The HPr family phosphocarrier protein from Vibrio poses a problem of mixed chemistry. Its helices display a patch of valine, leucine, methionine and phenylalanine side chains bordered by both acids and bases, so a binder must cover nonpolar surface while leaving each nearby charge either a partner or access to water.

The target sequence is: MMHEFQVTFLVNDVNARAHVAQPLSRVARKFKSTLHIINITRNRSAELTKSLAVLQVGLQEGDLCQITAIGIDAELACFVIKDMLSAHYTVVGSKINYEFSSLLAERL

The starting design, a helical minibinder of 88 residues, is: EKMTFEEFEDKIVEIYVKFAKLVFKALKETGDIEEVSEKIEKIRVKAAQEAKEVLEQFLEDEAESGSSSEEEEALEFYSFILSFFYNN

Structure prediction before any mutation:
């Protein structure tokens, strides 16, 4: 039985950065559902597994976007992808030594 | 056998996806809020330890080969994915 799930969200400054597209595509490939991102504000869309296409969607802070999933794990896929797109990201790697990265990992 | 940067990225992503699946499952369980929160925190701690071990292995492998060309990229990717652990 195929499930369909969707979630709508506003783009924040973290997910507007170009470096989000590749990690997002790598995560999307772990699910069996077909996943699309739709930028409603700019009327562009992409299959999430295609990182270059995702980049070309042009996510900007404040854009209204939707994730759609169709497949056996659609709800889980939407949950995970929404979590990534809702994240607040601090640039830690450029200012963290190994010990600080270990302390950050321990807080998880 | 030395871990490639692509293998490192995939292992980190796999740990995150596993973490997110376990959190999703925990959120669907019936129980009081404190029990669910404690379970999620234990899941987070374990996932963070797994990610740390993968990072340490990659950095150790790179040091043994005399390379540091991908060290900064690895730290940036690790930190970026790690930030999602605190998002839910």
């Amino acid at each position: 039985m195929m499930h369909e799930f969707q979630v709508t969200f506003l783009v924040n400054d973290v997910n507007a950065r170009a470096h989000v597209a590749q990690p997002l595509s790598r995560v999307a490939r772990k699910f069996k559902s077909t996943l699309h991102i739709i930028n409603i504000t700019r009327n562009r869309s992409a299959e999430l597994t295609k990182s270059l296409a995702v980049l070309q969607v042009g996510l900007q802070e404040g854009d209204l976007c939707q994730i759609t999933a169709i497949g056996i794990d659609a709800e889980l896929a939407c949950f995970v992808i929404k979590d990534m797109l809702s994240a607040h990201y601090t640039v830690v790697g450029s200012k963290i030594n190994y010990e600080f990265s270990s302390l950050l990992a321990e807080r998880l | 056998e030395k871990m490639t940067f692509e293998e490192f990225e995939d292992k980190i992503v796999e740990i995150y996806v596993k973490f997110a699946k376990l959190v999703f499952k925990a959120l669907k369980e019936t129980g009081d809020i404190e029990e669910v929160s404690e379970k999620i925190e234990k899941i987070r701690v374990k996932a963070a330890q797994e990610a740390k071990e993968v990072l340490e292995q990659f950095l150790e492998d790179e040091a043994e080969s005399g390379s540091s060309s991908e060290e900064e990229e690895a730290l940036e990717f690790y930190s970026f994915i790690l930030s999602f652990f605190y998002n839910n």

Every structure and effect described here is a computed prediction, not a measurement.

At the start, the binder's first helix lays Val13, Tyr16, Val17, Ala20 and Phe24 across a patch that includes target Val27, Phe31, Leu76, Phe79, Val80 and Met84. At one end, binder Glu9 pairs with target Arg26, and binder Asp10 and Glu14 with target Lys30. At the other, binder Lys28 pairs with target Glu75. The binder's third helix adds the rings of Phe77, Phe80 and Phe84.

The first trial evaluates Glu6Asp+Lys21Arg, which is predicted to help binding. Binder Glu6 only grazes target Arg26, whereas the shorter aspartate forms a salt bridge with it. Arg21 keeps the lysine's contact with target Leu76 and adds a hydrogen bond to the backbone of target Lys30. The binder also shifts on the target, and neither replacement can be credited alone. Both are carried forward.

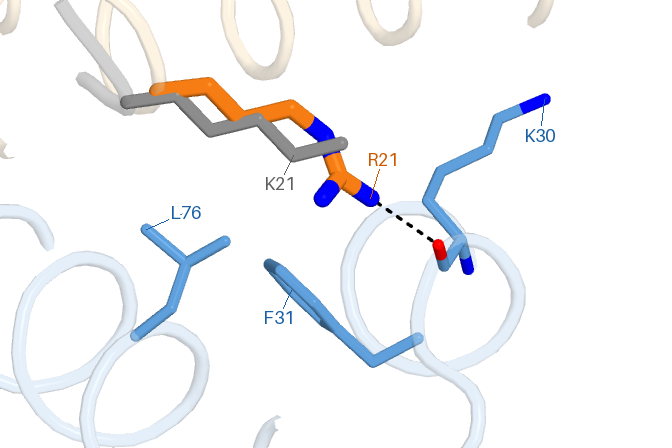
Lys21Arg is shown beside target Lys30, Phe31 and Leu76, with the old side chain gray, the new one orange and target residues blue. Here and below, any dashes link polar atoms that lie close in one sampled model; the text goes by what most predictions agree on, which may be fewer bonds.

Incorporating Tyr16Phe is expected to leave affinity about the same. Removing the hydroxyl costs the hydrogen bond to target Asp83, but the ring still lies on target Val80 and Met84 and now meets Val27 as well. Ring packing may be the main contribution here, or the added contact may offset the lost bond. The binder keeps Tyr16.

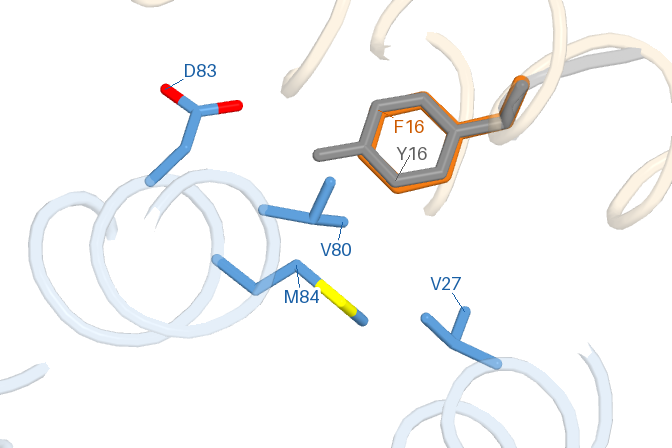
Tyr16Phe is shown among target Val27, Val80, Asp83 and Met84, with the old binder laid onto the new pose.

The predicted affinity conferred by Arg21Glu roughly equals that of the best design so far. Glutamate gives up the hydrogen bond to the backbone of target Lys30 but still rests against target Leu76. Since even a reversed charge is tolerated, that bond seems dispensable, and the methylene groups common to both side chains may supply what is useful. Arg21 stays.

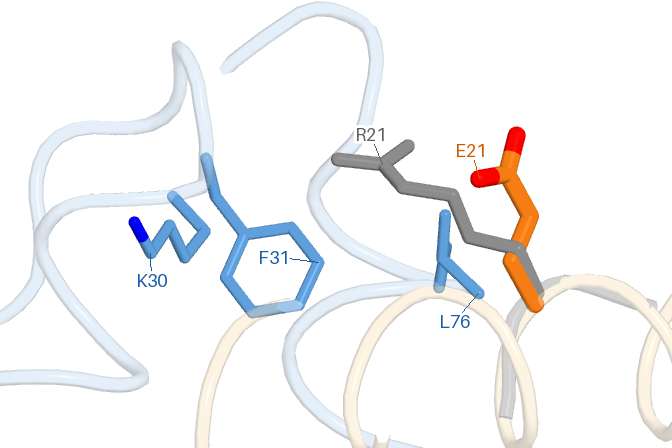
Arg21Glu is shown with target Lys30, Phe31 and Leu76.

Binding is next modelled for Glu14Asn+Phe84Tyr, which neither helps nor hurts appreciably. Asn14 hydrogen-bonds to target Lys30, which Glu14 by now scarcely reaches. Tyr84 retains the contacts with target Met84 and Ala87, extends them to Asp83 and His88, and hydrogen-bonds to the Met84 backbone. Meanwhile the binder moves, and its Asn87 loses a hydrogen bond to target Asp83. Gains and losses may cancel, and the pair is not adopted.

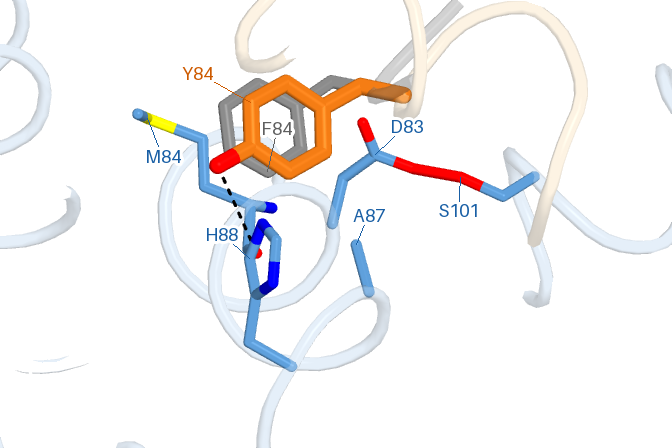
Phe84Tyr is shown near target Asp83, Met84, Ala87 and His88, with the old binder laid onto the new pose.

Incorporating Asp10Ser+Phe84Met is predicted to reduce affinity greatly. The variant cannot be placed reliably on the target, so its contacts are unknown. Serine lacks the charge with which binder Asp10 pairs with target Lys30, and methionine substitutes a flexible chain for the ring lying on target Met84 and Ala87. Either loss could contribute, and both replacements are dropped.

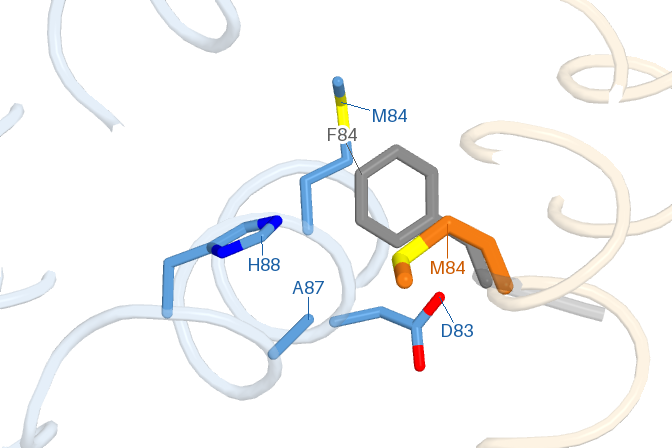
Phe84Met is shown near target Asp83, Met84, Ala87 and His88, with the variant laid onto the earlier design's pose.

The computed affinity conferred by Ala20Asn+Phe84Ser exceeds that of the best design so far. Where binder Ala20 touches only target Val80, asparagine also reaches Phe79 and hydrogen-bonds to Asp83. The small Ser84 surrenders most of the ring's packing, and binder Asn87 loses its hydrogen bonding to target Asp83. However, binder Phe80 now settles against target Met84 and bonds through its backbone to target His88, while binder Tyr16 bonds to the Met84 backbone. Removing a bulky ring may let its neighbours seat better, although the two replacements are not separated. Both are carried forward.

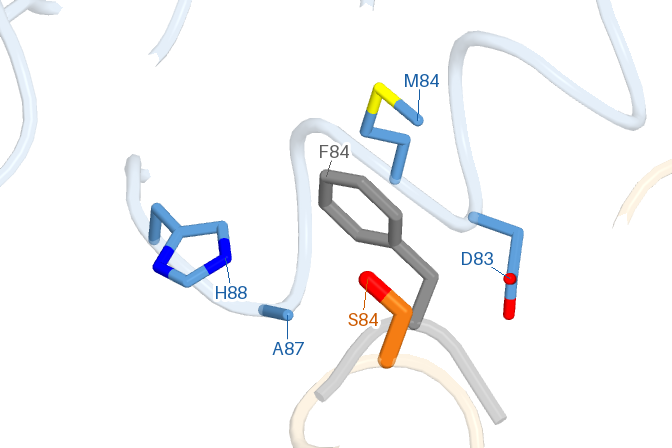
Phe84Ser is shown near target Asp83, Met84, Ala87 and His88, with the old binder laid onto the new pose.

Binding is evaluated for Asp10Leu, which is predicted to hurt it severely. Leucine is branched like aspartate but cannot form the salt bridge to target Lys30, and no dependable binding geometry emerges. Because this replacement comes alone, it suggests that the carboxylate anchors the first helix at the basic edge of the site. Asp10 is retained.

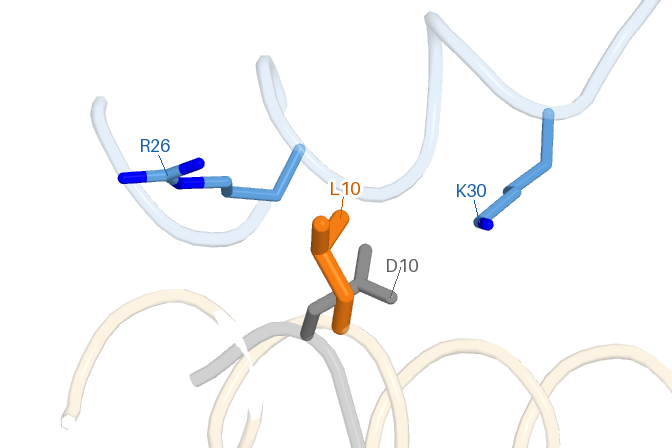
Asp10Leu is shown with target Arg26 and Lys30.

Incorporating Phe24Met+Ser84Ile is expected to reduce affinity sharply. Met24 meets the same target residues as the ring did, Glu75, Leu76 and Phe79, though perhaps less snugly. Ile84 presses on target Met84, whereas serine only skims Asp83 and Ala87. Binder Tyr16 and Phe80 lose their hydrogen bonds to target Met84 and His88, and a restored salt bridge from binder Glu14 to target Lys30 does not compensate. The branched isoleucine may unseat its neighbours, but the missing aromatic face could matter as much. Neither is kept.

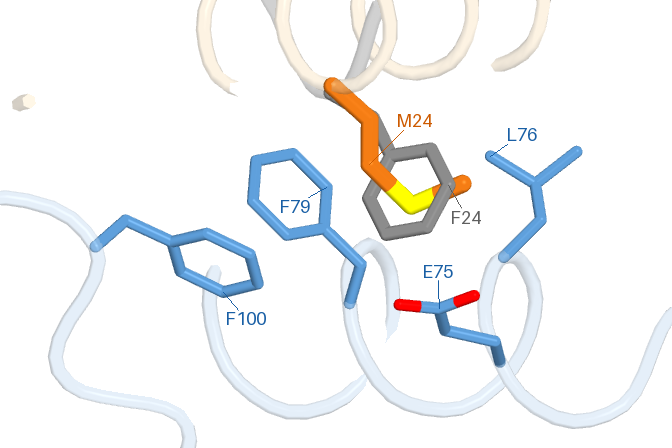
Phe24Met is shown with target Glu75, Leu76, Phe79 and Phe100.

The predicted affinity conferred by Val17Thr+Asn20Lys falls far below that of the best design so far. With the variant's placement uncertain, only the former contacts offer guidance. Threonine brings a hydroxyl to where valine nestles among target Val27, Lys30 and Phe31. Lysine might in principle pair with target Asp83, but it is much longer than the asparagine fitted against target Phe79 and Val80. Burying either polar group could be costly, and the pair is discarded.

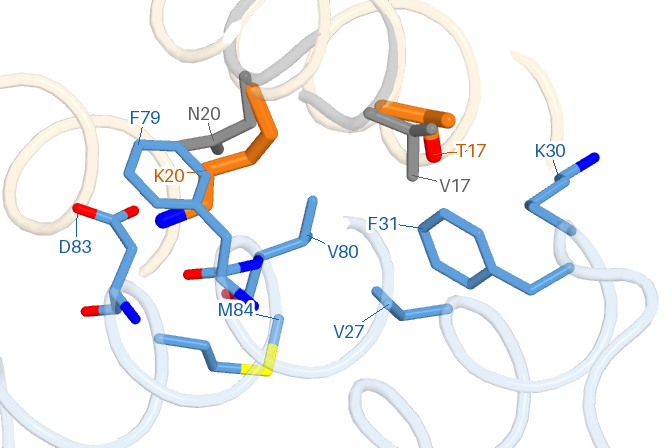
Val17Thr+Asn20Lys is shown near target Val27, Lys30, Phe31, Phe79, Val80 and Asp83, with the variant laid onto the earlier design's pose.

The next trial evaluates Lys28Thr+Phe77Glu, which hurts modelled binding. Thr28 loses the salt bridge to target Glu75. Glu77 only brushes target Pro23 and its neighbours, whereas phenylalanine lies against the proline, a common partner for aromatic rings. The binder shifts, bringing its Tyr78 onto target Pro23 but drawing its Phe80 off target Val20. Either the lost charge pair or the lost ring could be responsible, and both original residues stay.

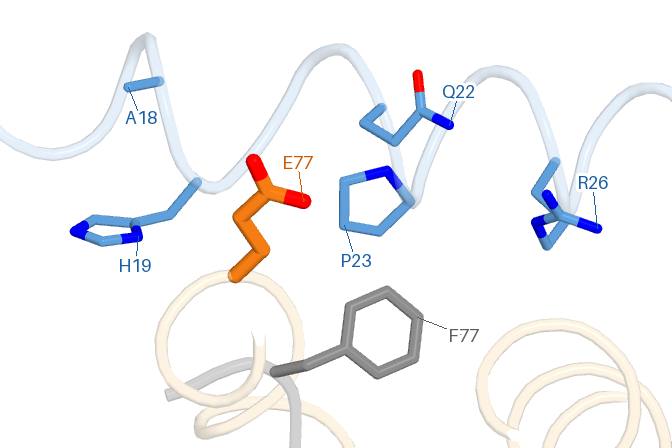
Phe77Glu is shown with target Ala18, His19, Gln22, Pro23 and Arg26.

Incorporating Glu9Ala is predicted to boost affinity. Alanine forfeits a salt bridge to target Arg26 and a hydrogen bond to target Gln22, yet still touches the arginine. Binder Phe77 gains contact with Gln22, while binder Tyr16 leaves target Val27. Since binder Asp6 can already pair with Arg26, a second acid may not repay the cost of desolvating and immobilising it. Ala9 is carried forward.

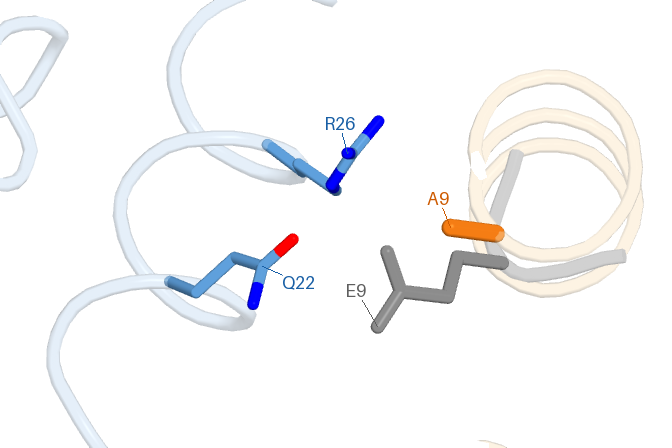
Glu9Ala is shown with target Gln22 and Arg26.

The computed affinity conferred by Glu14Asp+Glu62Asn about equals that of the best design so far. Asp14 turns a marginal contact with target Lys30 into a salt bridge, while binder position 62, on the second helix, has no lasting contact in either form. Binder Ser84 loses a hydrogen bond to target Asp83. The new bridge may add little because binder Asp10 already serves that lysine. The pair is set aside.

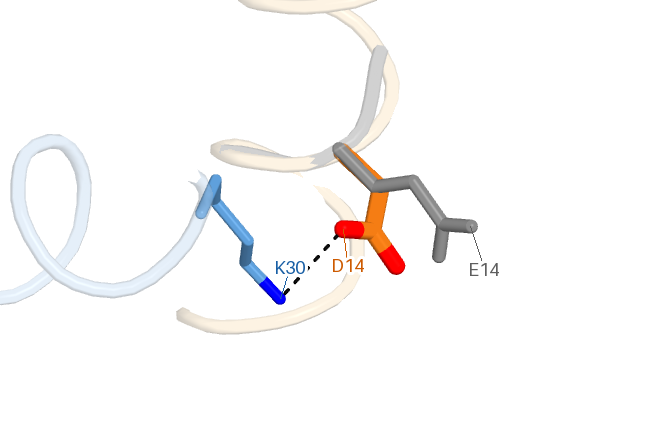
Glu14Asp is shown with target Lys30.

Binding is evaluated for Asp10Trp+Lys28Asn, which is predicted to hurt it greatly. The replacements remove the charges that pair with target Lys30 and Glu75, at opposite ends of the patch, and the complex has no trustworthy arrangement. The result agrees with that of Asp10Leu, although the share due to position 28 is unknown. Neither is adopted.

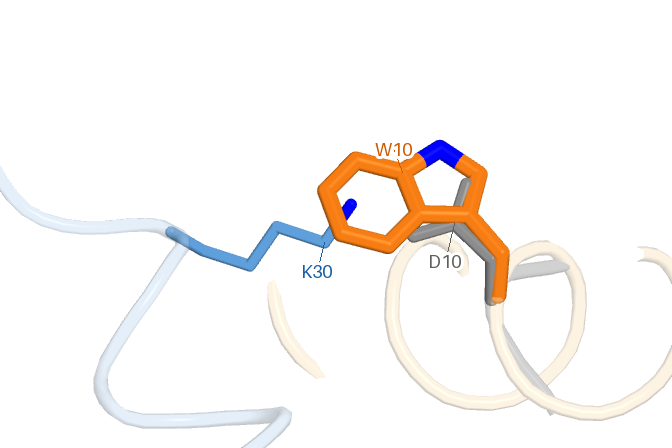
Asp10Trp is shown beside target Lys30, with the variant laid onto the earlier design's pose.

Incorporating Lys11Gln+Glu14Asp is not expected to alter affinity noticeably. Binder position 11 makes no persistent target contact before or after, and Asp14 again bridges to target Lys30. The same outcome with a different companion replacement strengthens the inference that this extra bridge is redundant. The design is left unchanged.

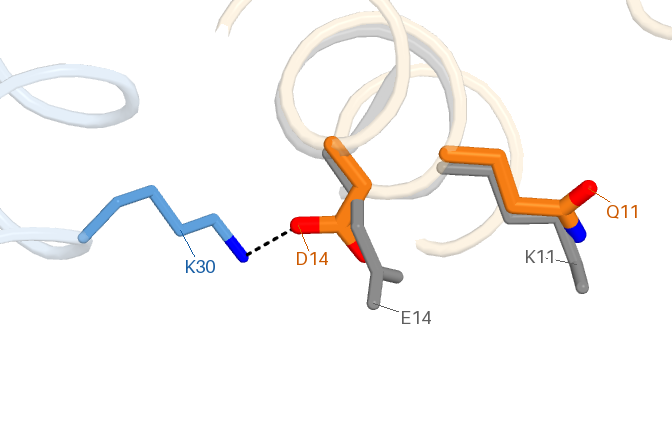
Lys11Gln+Glu14Asp is shown with target Lys30.

The predicted affinity conferred by Phe5Ile+Glu76Asp trails that of the best design so far. Ile5 loses the ring's faint contact with target Gln22 and Arg26, and either acid at binder position 76 merely grazes target His19. These local changes explain little. The cost may be indirect, since in the binder's third helix Phe77, Ile81 and Ser84 lose their respective interactions with target Gln22, Pro23 and Asp83. Both replacements are dropped.

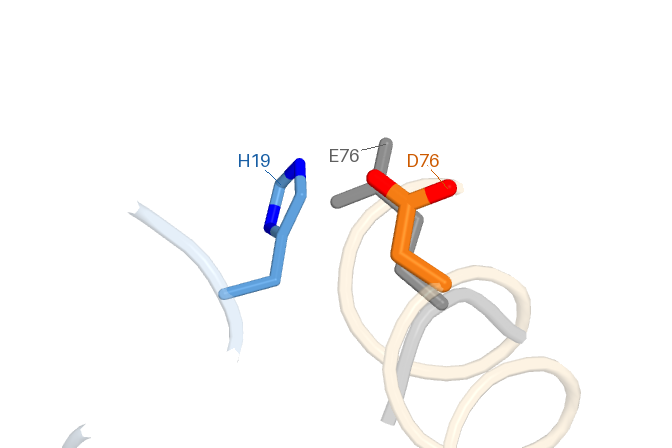
Glu76Asp is shown with target His19.

Binding is modelled for Tyr16Trp+Arg21Leu, which hurts it badly. Leu21 preserves the arginine's contact with target Leu76. Trp16 lies against target Asp83 and Met84 but lacks the tyrosine's hydrogen bonds to them and its packing on Val80. Binder Val17, Phe77 and Ile81 also lose contacts. Given the earlier tolerance at position 21, an oversized indole is the likelier cause, though it is not tested alone. The pair is not kept.

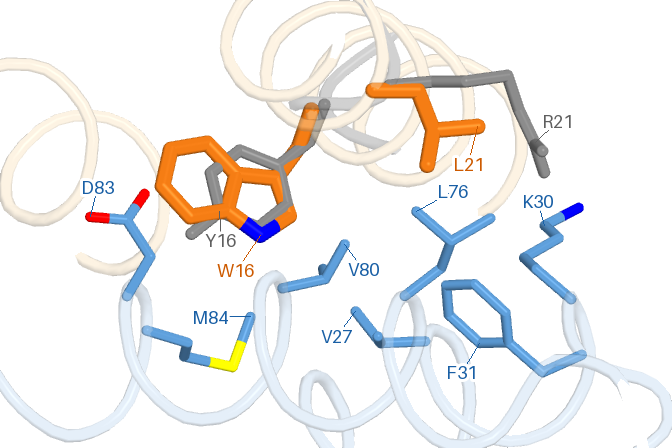
Tyr16Trp+Arg21Leu is shown with target Phe31, Leu76, Val80, Asp83 and Met84.

Incorporating Asp10Asn+Phe80Tyr is expected to reduce affinity steeply. No reliable placement is found. Asparagine keeps the shape of binder Asp10 without the charge that complements target Lys30. Tyrosine adds a hydroxyl to a ring surrounded by target Ala16, Val20, Pro23, Met84 and His88, a largely nonpolar setting that may not accommodate it. Either change could account for the loss, and neither is adopted.

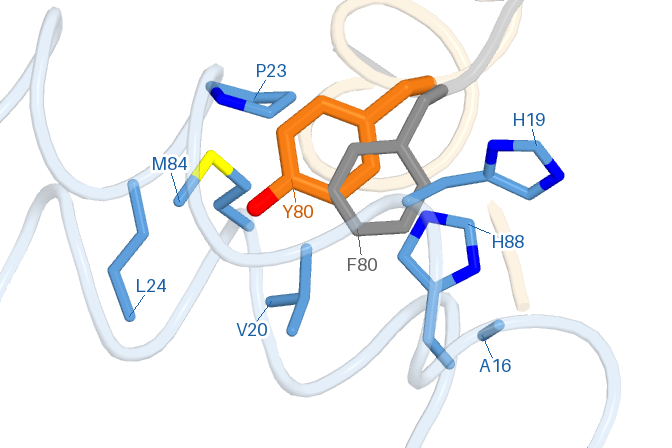
Phe80Tyr is shown among target Ala16, Val20, Pro23, Met84 and His88, with the variant laid onto the earlier design's pose.

The best design overall carries Glu6Asp+Glu9Ala+Ala20Asn+Lys21Arg+Phe84Ser. It is predicted to bind far better than the starting design, and its interface is modelled with confidence.

Its sequence is: EKMTFDEFADKIVEIYVKFNRLVFKALKETGDIEEVSEKIEKIRVKAAQEAKEVLEQFLEDEAESGSSSEEEEALEFYSFILSSFYNN

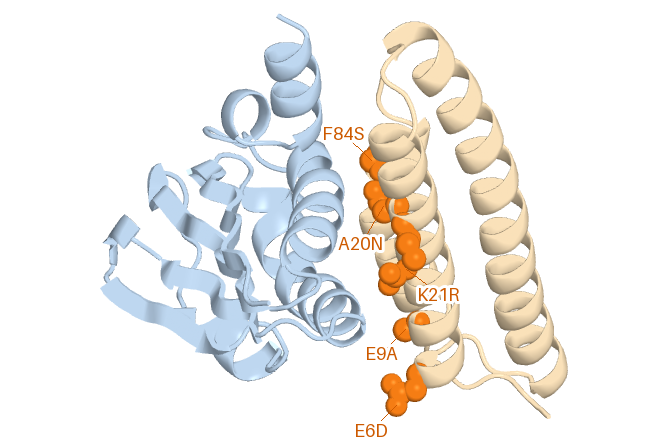
The final complex is shown with the target pale blue, the binder pale orange and the side chains that differ from the start as orange spheres.

The predictions favor a binder with a closely fitted nonpolar centre and complementary charges at its edges. On the first helix, Val13 and Val17 cover the region around target Val27 and Phe31, a tyrosine or phenylalanine at position 16 covers target Val80 and Met84, and Phe24 lies on target Leu76 and Phe79. From the third helix, Phe77 and Phe80 gather around target Pro23. Among the charges, binder Asp10 opposite target Lys30 has the strongest support, since every variant lacking it fares far worse. Binder Asp6 and Lys28, opposite target Arg26 and Glu75, also appear favored, though only through paired replacements.

The predictions further favor a small alanine at binder position 9, and asparagine at 20 together with serine at 84, while positions 14 and 21 tolerate some polar alternatives. They argue against removing the acid at 10 and, less directly, against tryptophan at 16, added polarity or charge at 17, 77 and 80, and lysine at 20. Adding another acid beside a target base that already has a partner brings no predicted benefit.